Biochemist: The target is the Ragulator complex protein LAMTOR5: MIRPLTLVCMLCVRMKNPSIVGVLCTDSQGLNLGCRGTLSDEHAGVISVLAQQAAKLTSDPTDIPMVCLESDNGNIMIQKRDGITVAVHKMAS

The starting binder is this nanobody: QVQLQESGGGLVQAGGSLRLSCAASGNTSSLYAMGWYRQAPGKEREFVAAIHRRGTTYYADSVKGRFTISRDNAKNTVYLQMNSLKPEDTAVYYCASLSEEYWGQGTQVTVSS

Predicted starting complex, target first:
């Protein structure tokens, strides 16, 4: 079952948190379902692959890893849940 | 900005069919996927179906086999063909981008027994 609705992640796009500067969601095939800000269509494939590969590091299917990429431009947090991969770019405060 | 306009709702008997339309206008280049959500009185809004601009379709389990989503790229319009309708399908149906950034005003679908 695909759940393209992860309202919690998409509410971050609606920008109640000013530190969030980019959002992207993909389906299980890495197709861009929508993006805003610093994350764009060109990032969809790479972000989807990162989430897929991270899942191989756990043997427990209920243990859903979050990939956190820390850099000088803040953090990109990526998680795959129920066939939807969500990435959020948060600037360092 | 993107504007979404639904049409095609109405009253139908159980087992019947309706076709909803959602026309998108404005700067549609950022609309990678569009679809339908519905909300019955007293219930939370739920995902129904969506279609990616490249043609991939997505369905909630409750509508698979009964509903078909399609897209006319030339008209920037998404259609939801609803067959074998049940009273449980009664709701306001909203067209939306899957990013949930853009929403239509909603169209009522009522399925009587």
């Amino acid at each position: 079952m695909i759940r393209p609705l992860t309202l919690v992640c998409m509410l971050c796009v609606r920008m109640k948190n000013p530190s969030i500067v980019g959002v992207l969601c993909t389906d299980s095939q890495g197709l861009n379902l929508g993006c805003r800000g610093t994350l764009s269509d060109e990032h969809a494939g790479v972000i989807s692959v990162l989430a897929q590969q991270a899942a191989k590091l756990t043997s427990d299917p209920t243990d859903i890893p979050m990939v956190c990429l820390e850099s000088d431009n803040g953090n990109i947090m990526i998680q795959k849940r129920d066939g939807i991969t969500v990435a959020v770019h948060k600037m360092a405060s | 900005q993107v504007q979404l306009q639904e049409s095609g709702g109405g009253l139908v008997q159980a087992g019947g069919s309706l076709r909803l339309s959602c026309a998108a206008s404005g700067n549609t280049s950022s609309l990678y996927a569009m679809g339908w959500y519905r909300q019955a009185p007293g219930k939370e809004r739920e995902f129904v179906a969506a279609i990616h601009r490249r043609g991939t379709t997505y369905y909630a389990d409750s509508v698979k086999g009964r509903f078909t989503i399609s897209r006319d790229n030339a008209k920037n319009t998404v259609y939801l063909q609803m067959n074998s309708l049940k009273p449980e399908d009664t709701a306001v149906y909203y067209c939306a981008s899957l990013s949930e950034e853009y929403w239509g005003q909603g169209t009522q679908v009522t399925v009587s027994s």

Where do they meet?

Structural biologist: Every structure and binding effect here is computed, not measured. Numbering runs sequentially along each chain, without an antibody scheme.

The site centres on the target's stretch from D27 to R36. In CDR1, the binder's Y32 rests against target N32, C35 and D41. In CDR2, H52 packs on target L31 and hydrogen-bonds to the N32 backbone, while Y58 hydrogen-bonds to target D27 and lies against L33. In CDR3, L98 also meets target L33, and E101 forms a salt bridge with target R36. Framework residues F47 and D61 touch target L5 and M1, respectively.

Biochemist: Do A to M at position 33 and L to I at position 98 improve recognition of the target?

Structural biologist: No, predicted recognition worsens. The binder's A33 grazes target L33, and L98 packs against it. The variant has no reliable pose. Extra bulk or altered branching could disturb that fit, but the two mutations can't be separated.

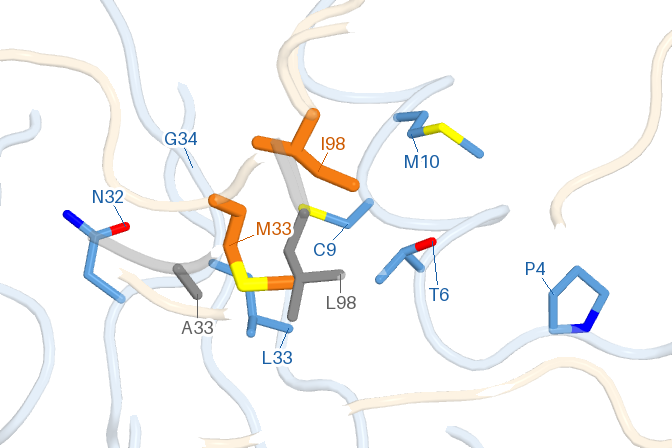
A to M at position 33 and L to I at position 98 near target N32, L33 and G34, with old side chains gray, new ones orange and target residues blue. These views use one predicted model apiece and draw its polar contacts as dashes; the text counts only contacts that most of the models share.

Biochemist: With R to G at position 54 and Y to S at position 58, is the design better, worse or the same?

Structural biologist: Worse, in the prediction, with no convincing placement. R54 only brushes target L31, so I suspect the loss of Y58's ring and hydrogen bond, though glycine could also loosen CDR2.

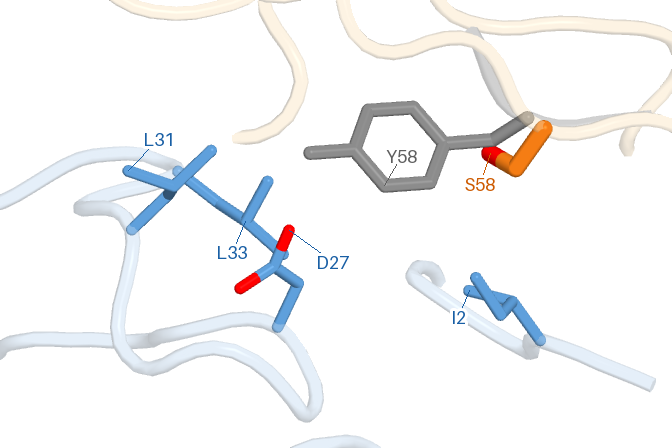
Y to S at position 58, overlaid on the earlier pose, with target D27, L31 and L33.

Biochemist: Do Y to K at position 58 and S to I at position 99 make the binder less effective?

Structural biologist: Yes, it's predicted to be less effective, and its pose is uncertain. Lysine could in principle pair with target D27, but offers no ring for packing. Isoleucine adds bulk where S99 skims target L33 and G34. Either might be responsible.

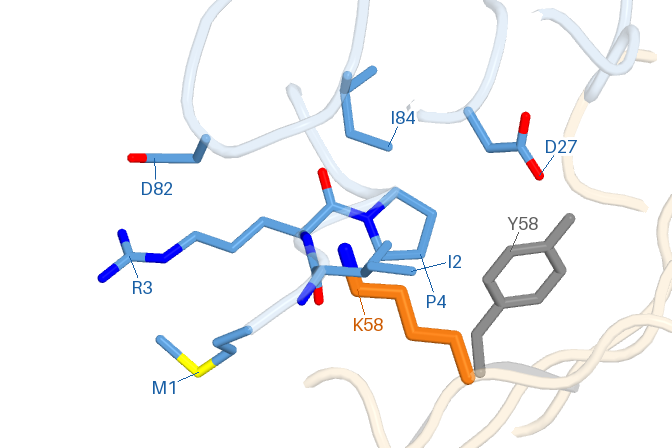
Y to K at position 58, overlaid on the earlier pose, with target D27, D82 and I84.

Biochemist: How would Y to W at position 58 alone change the interaction?

Structural biologist: It's expected to weaken it, leaving no dependable pose. Being aromatic apparently isn't enough. Tyrosine probably suits this spot because it both covers target L33 and places a hydroxyl by D27.

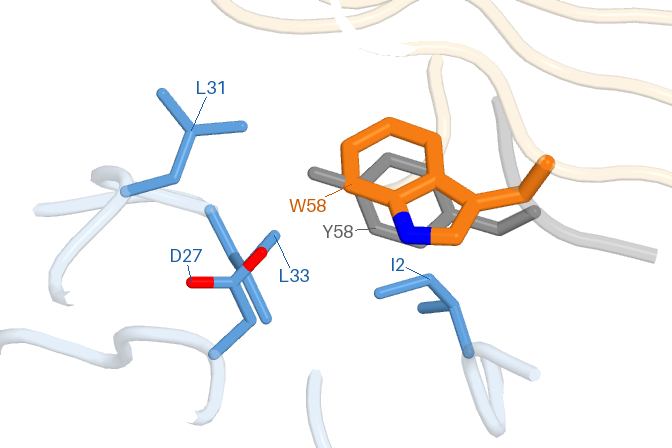
Y to W at position 58, with target D27, L31 and L33.

Biochemist: Do T to S at position 56 and L to I at position 98 weaken the interaction?

Structural biologist: Yes, the modelled interaction weakens, and the docking is unresolved. T56 in CDR2 has only glancing contact with target D27 and L31. Isoleucine at 98 recurs from an earlier losing design, which is suggestive, but again it has a companion.

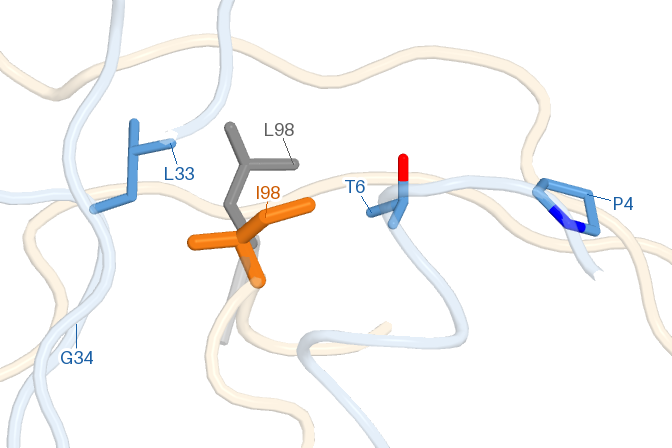
L to I at position 98, with target L33 and G34.

Biochemist: After S to N at position 99, how well does it bind?

Structural biologist: Probably less well, as the prediction settles on no pose. S99 makes little contact, but it sits beside the target strand at L33 and G34, where there may be little room for more than serine.

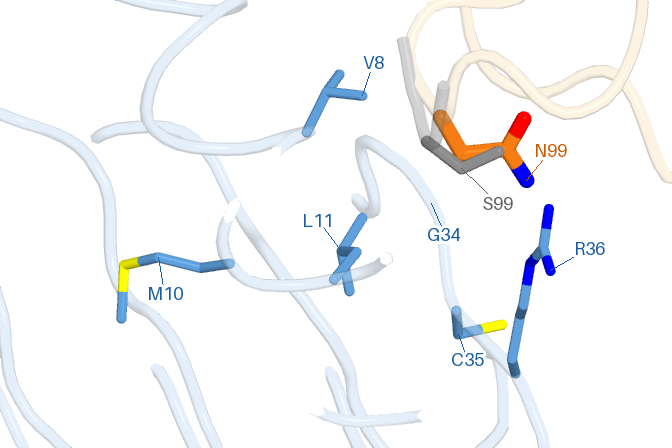
S to N at position 99, with target G34, C35 and R36.

Biochemist: Do T to L at position 56 and Y to N at position 58 improve recognition?

Structural biologist: No, computed recognition worsens, with no trustworthy complex. Asparagine can hydrogen-bond, but likely can't match tyrosine's reach to target D27 or its packing on L33. The leucine's share is unknown.

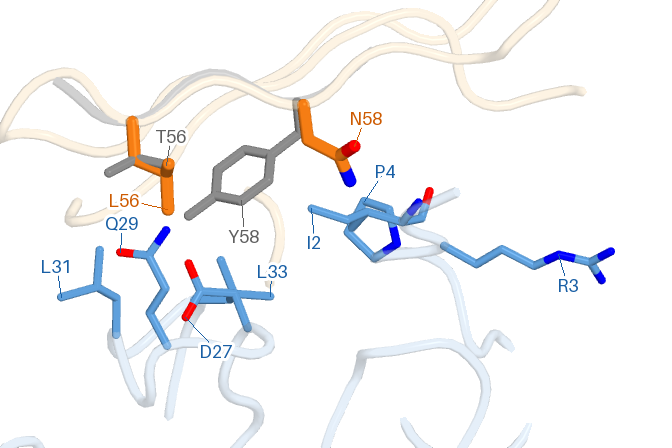
T to L at position 56 and Y to N at position 58, overlaid on the earlier pose, with target D27, L31 and L33.

Biochemist: How do H to Y at position 52 and R to H at position 54 compare with the running best?

Structural biologist: The design is predicted to be worse, and can't be placed with confidence. H52 fits against target L31 while bonding to the N32 backbone. A longer tyrosine might miss that geometry, although position 54 changes too.

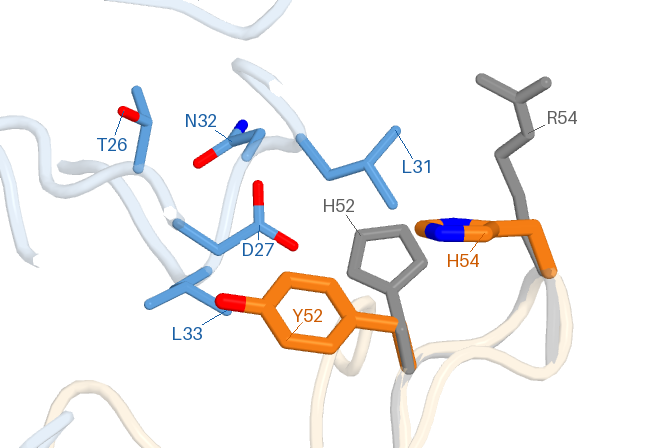
H to Y at position 52 and R to H at position 54, overlaid on the earlier pose, with target L31, N32 and L33.

Biochemist: Do H to N at position 52 and L to I at position 98 make it less effective?

Structural biologist: Yes, less effective by prediction, with the pose in doubt. Asparagine can mimic one of histidine's hydrogen-bonding nitrogens, but gives target L31 less surface. With L98's contact on target L33 also at stake, I can't assign blame.

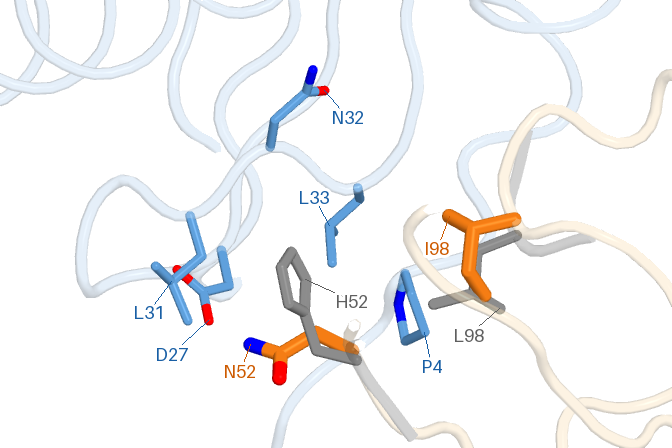
H to N at position 52 and L to I at position 98, overlaid on the earlier pose, with target L31, N32 and L33.

Biochemist: How would L to E at position 98 change the interaction?

Structural biologist: It would be expected to weaken it, and no clear pose emerges. A carboxylate is a costly thing to bury against target L33. Together with the isoleucine designs, this suggests that both leucine's hydrophobicity and its shape may matter.

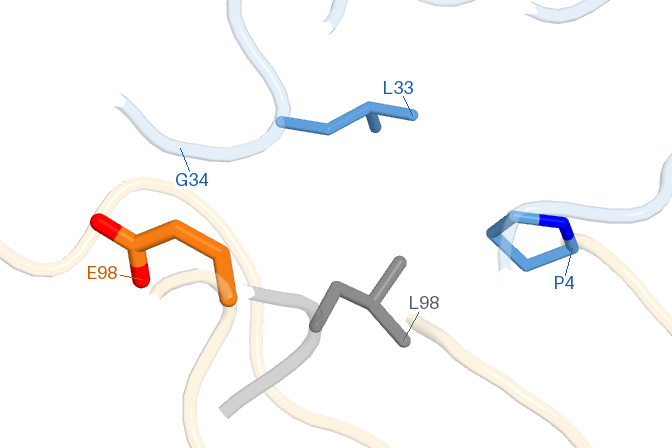
L to E at position 98, overlaid on the earlier pose, with target L33 and G34.

Biochemist: Do R to W at position 54 and E to Y at position 101 weaken the interaction?

Structural biologist: Yes, the computed interaction is weaker, and the arrangement is unsettled. Tyrosine can't keep E101's salt bridge to target R36, a plausible cost, but a bulky tryptophan near target L31 could contribute.

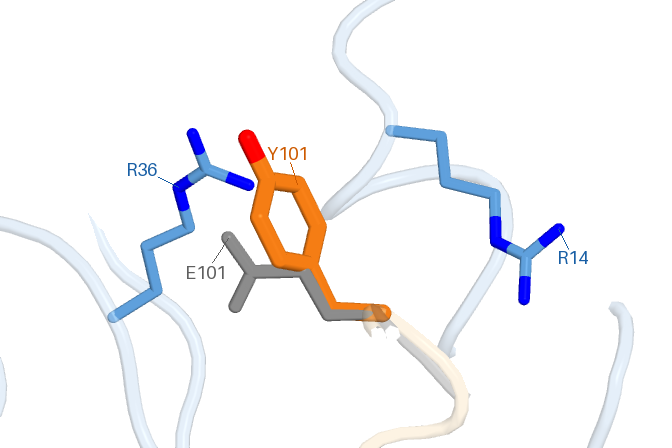
E to Y at position 101, overlaid on the earlier pose, with target R14 and R36.

Biochemist: After Y to M at position 32, how well does it bind?

Structural biologist: Probably less well, and the prediction gives no firm placement. Y32 lies against target N32, C35 and D41, a fairly polar patch that may prefer a flat ring with a polar group to a flexible, greasy chain.

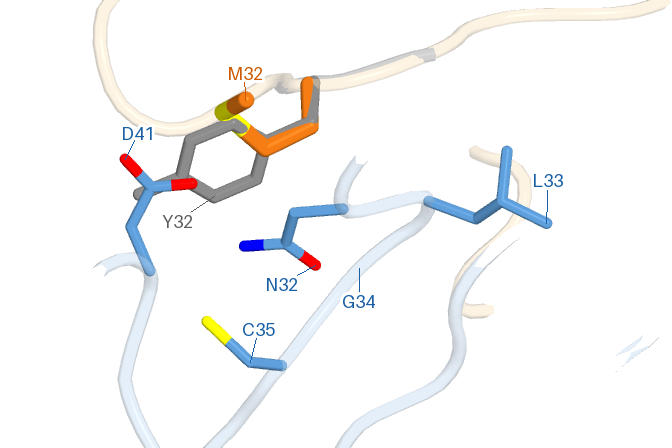
Y to M at position 32, overlaid on the earlier pose, with target N32, C35 and D41.

Biochemist: Do R to I at position 54 and E to W at position 100 improve recognition?

Structural biologist: Yes, predicted recognition improves, and this becomes the running best. I54 packs on target L31, which arginine merely brushed. In CDR3, E100 hardly reached target L5 and M10, whereas W100 packs on T6 and M10. The binder's Y32 also picks up target L33. Both mutations replace a loosely engaged charge with hydrophobic surface, which plausibly helps, but neither can take the credit alone.

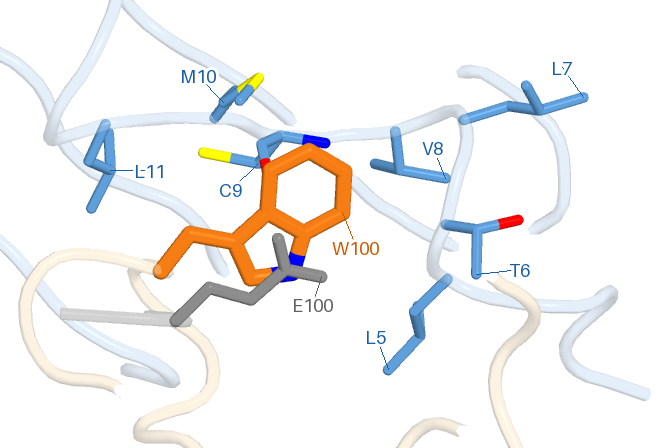
E to W at position 100, with target L5, T6 and M10.

Biochemist: Against that running best, how do A to M at position 33 and E to D at position 101 fare?

Structural biologist: Far worse, as predicted, with no credible pose. The binder's A33 now sits snugly on target L33, so methionine may crowd it. Aspartate keeps the charge but shortens the reach toward target R36. Either or both could matter.

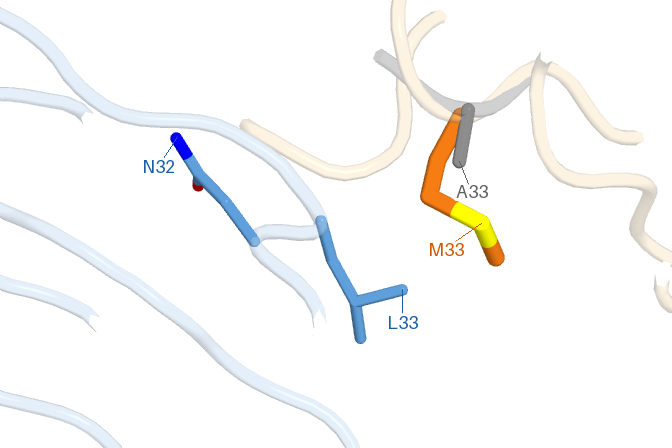
A to M at position 33, overlaid on the earlier pose, with target N32 and L33.

Biochemist: Does A to V at position 33 make the binder less effective?

Structural biologist: Yes, it's expected to be less effective, and its docking is uncertain. Even this modest enlargement, on its own, carries a cost. As with methionine, I infer that target L33 leaves little space beyond alanine's methyl group.

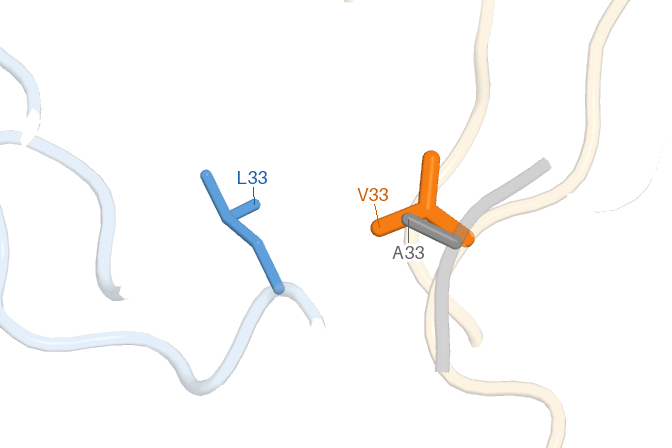
A to V at position 33, with target L33.

Biochemist: How would S to R at position 99 change the interaction?

Structural biologist: It's predicted to weaken it greatly, leaving the complex undefined. S99 now packs on target G34, which has no side chain and so permits a close approach. Isoleucine, asparagine and arginine differ in chemistry but all exceed serine in size, so crowding seems likely.

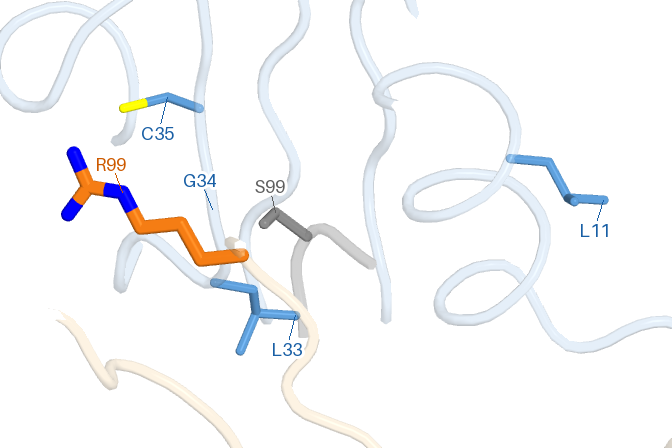
S to R at position 99, with target L33, G34 and C35.

Biochemist: Does Y to H at position 32 weaken the interaction?

Structural biologist: No, the modelled interaction tightens greatly, making this the running best, with I54 and W100 retained. H32 keeps target N32 and L33 and trades D41 for G34. The pose also shifts: the binder's F47 gains target D82, Y58 gains I84, and D61 makes a backbone hydrogen bond with D82, while W100 leaves target M10.

A smaller ring may let CDR1 settle closer to the strand while keeping the flatness and polarity that methionine lacks. The gain may owe as much to the repositioning as to histidine's own contacts.

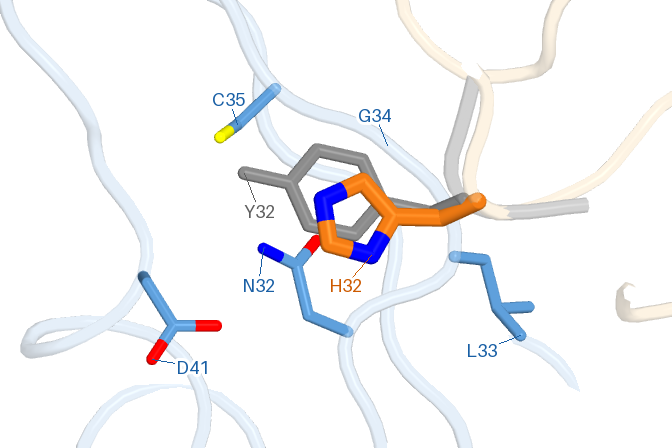
Y to H at position 32, with target N32, L33, G34 and D41.

Biochemist: After Y to S at position 58, how well does this binder bind?

Structural biologist: Probably far less well, with no stable predicted pose. Y58 hydrogen-bonds to target D27 and packs on D27, L33 and now I84. Serine has a hydroxyl but neither the reach nor the ring. This time the mutation stands alone, so the loss traces to position 58.

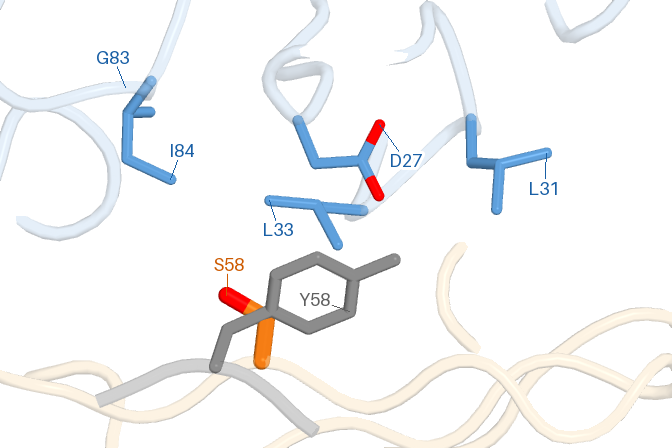
Y to S at position 58, with target D27, L33 and I84.

Biochemist: Do W to S at position 100 and E to D at position 101 improve recognition?

Structural biologist: No, predicted recognition worsens sharply, and the binder can't be reliably positioned. In the shifted pose, W100 nestles among target L11, C12, M15, V23, V86 and V88, a hydrophobic pocket between helix and strands that serine couldn't fill. That's a tempting explanation, but aspartate at 101, by target R36, appears in another large loss too.

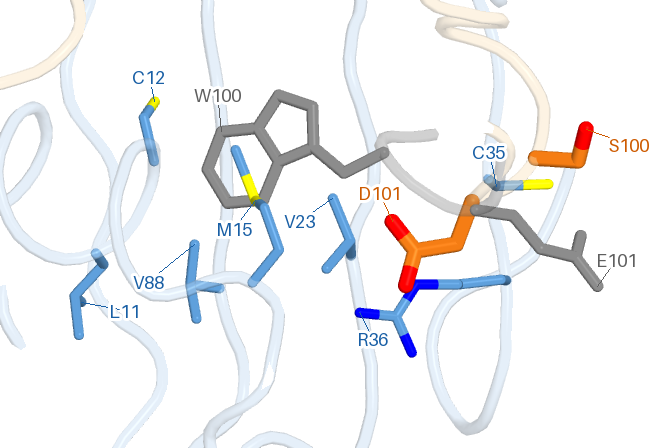
W to S at position 100 and E to D at position 101, overlaid on the earlier pose, with target L11, M15, V23, R36 and V88.

Biochemist: Which design is best overall?

Structural biologist: The one combining Y to H at position 32, R to I at position 54 and E to W at position 100. It's predicted to bind far better than the start, though confidence in its interface is only moderate.

Its sequence is: QVQLQESGGGLVQAGGSLRLSCAASGNTSSLHAMGWYRQAPGKEREFVAAIHRIGTTYYADSVKGRFTISRDNAKNTVYLQMNSLKPEDTAVYYCASLSWEYWGQGTQVTVSS

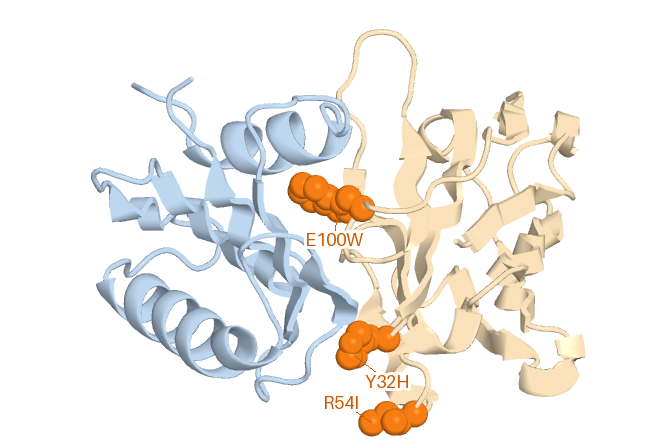
The final complex, with the target pale blue, the binder pale orange and the side chains that differ from the start as orange spheres.

Biochemist: So what does this target want from a binder?

Structural biologist: The predictions favor a close fit around target L33, supplied by the binder's H32, A33, H52, Y58 and L98. They favor a compact polar ring at 32, small side chains at 33 and 99, leucine at 98, and tyrosine at 58 to combine packing with a hydrogen bond to target D27. The backbone of A33 and the ring of H52 add hydrogen bonds to the target's main chain.

Around that core, they favor tryptophan at 100 in the hydrophobic pocket, isoleucine at 54 near target L31 and glutamate at 101 beside target R36, although these positions, like 52, change only in pairs. Framework residues E44, R45 and W103 extend the contact along the target's helix, while D61 sits close to a like charge on target D82.

The mutations to avoid, on these predictions, are those that add bulk at 33 or 99, put a charge against target L33, or give up the tyrosine at 58.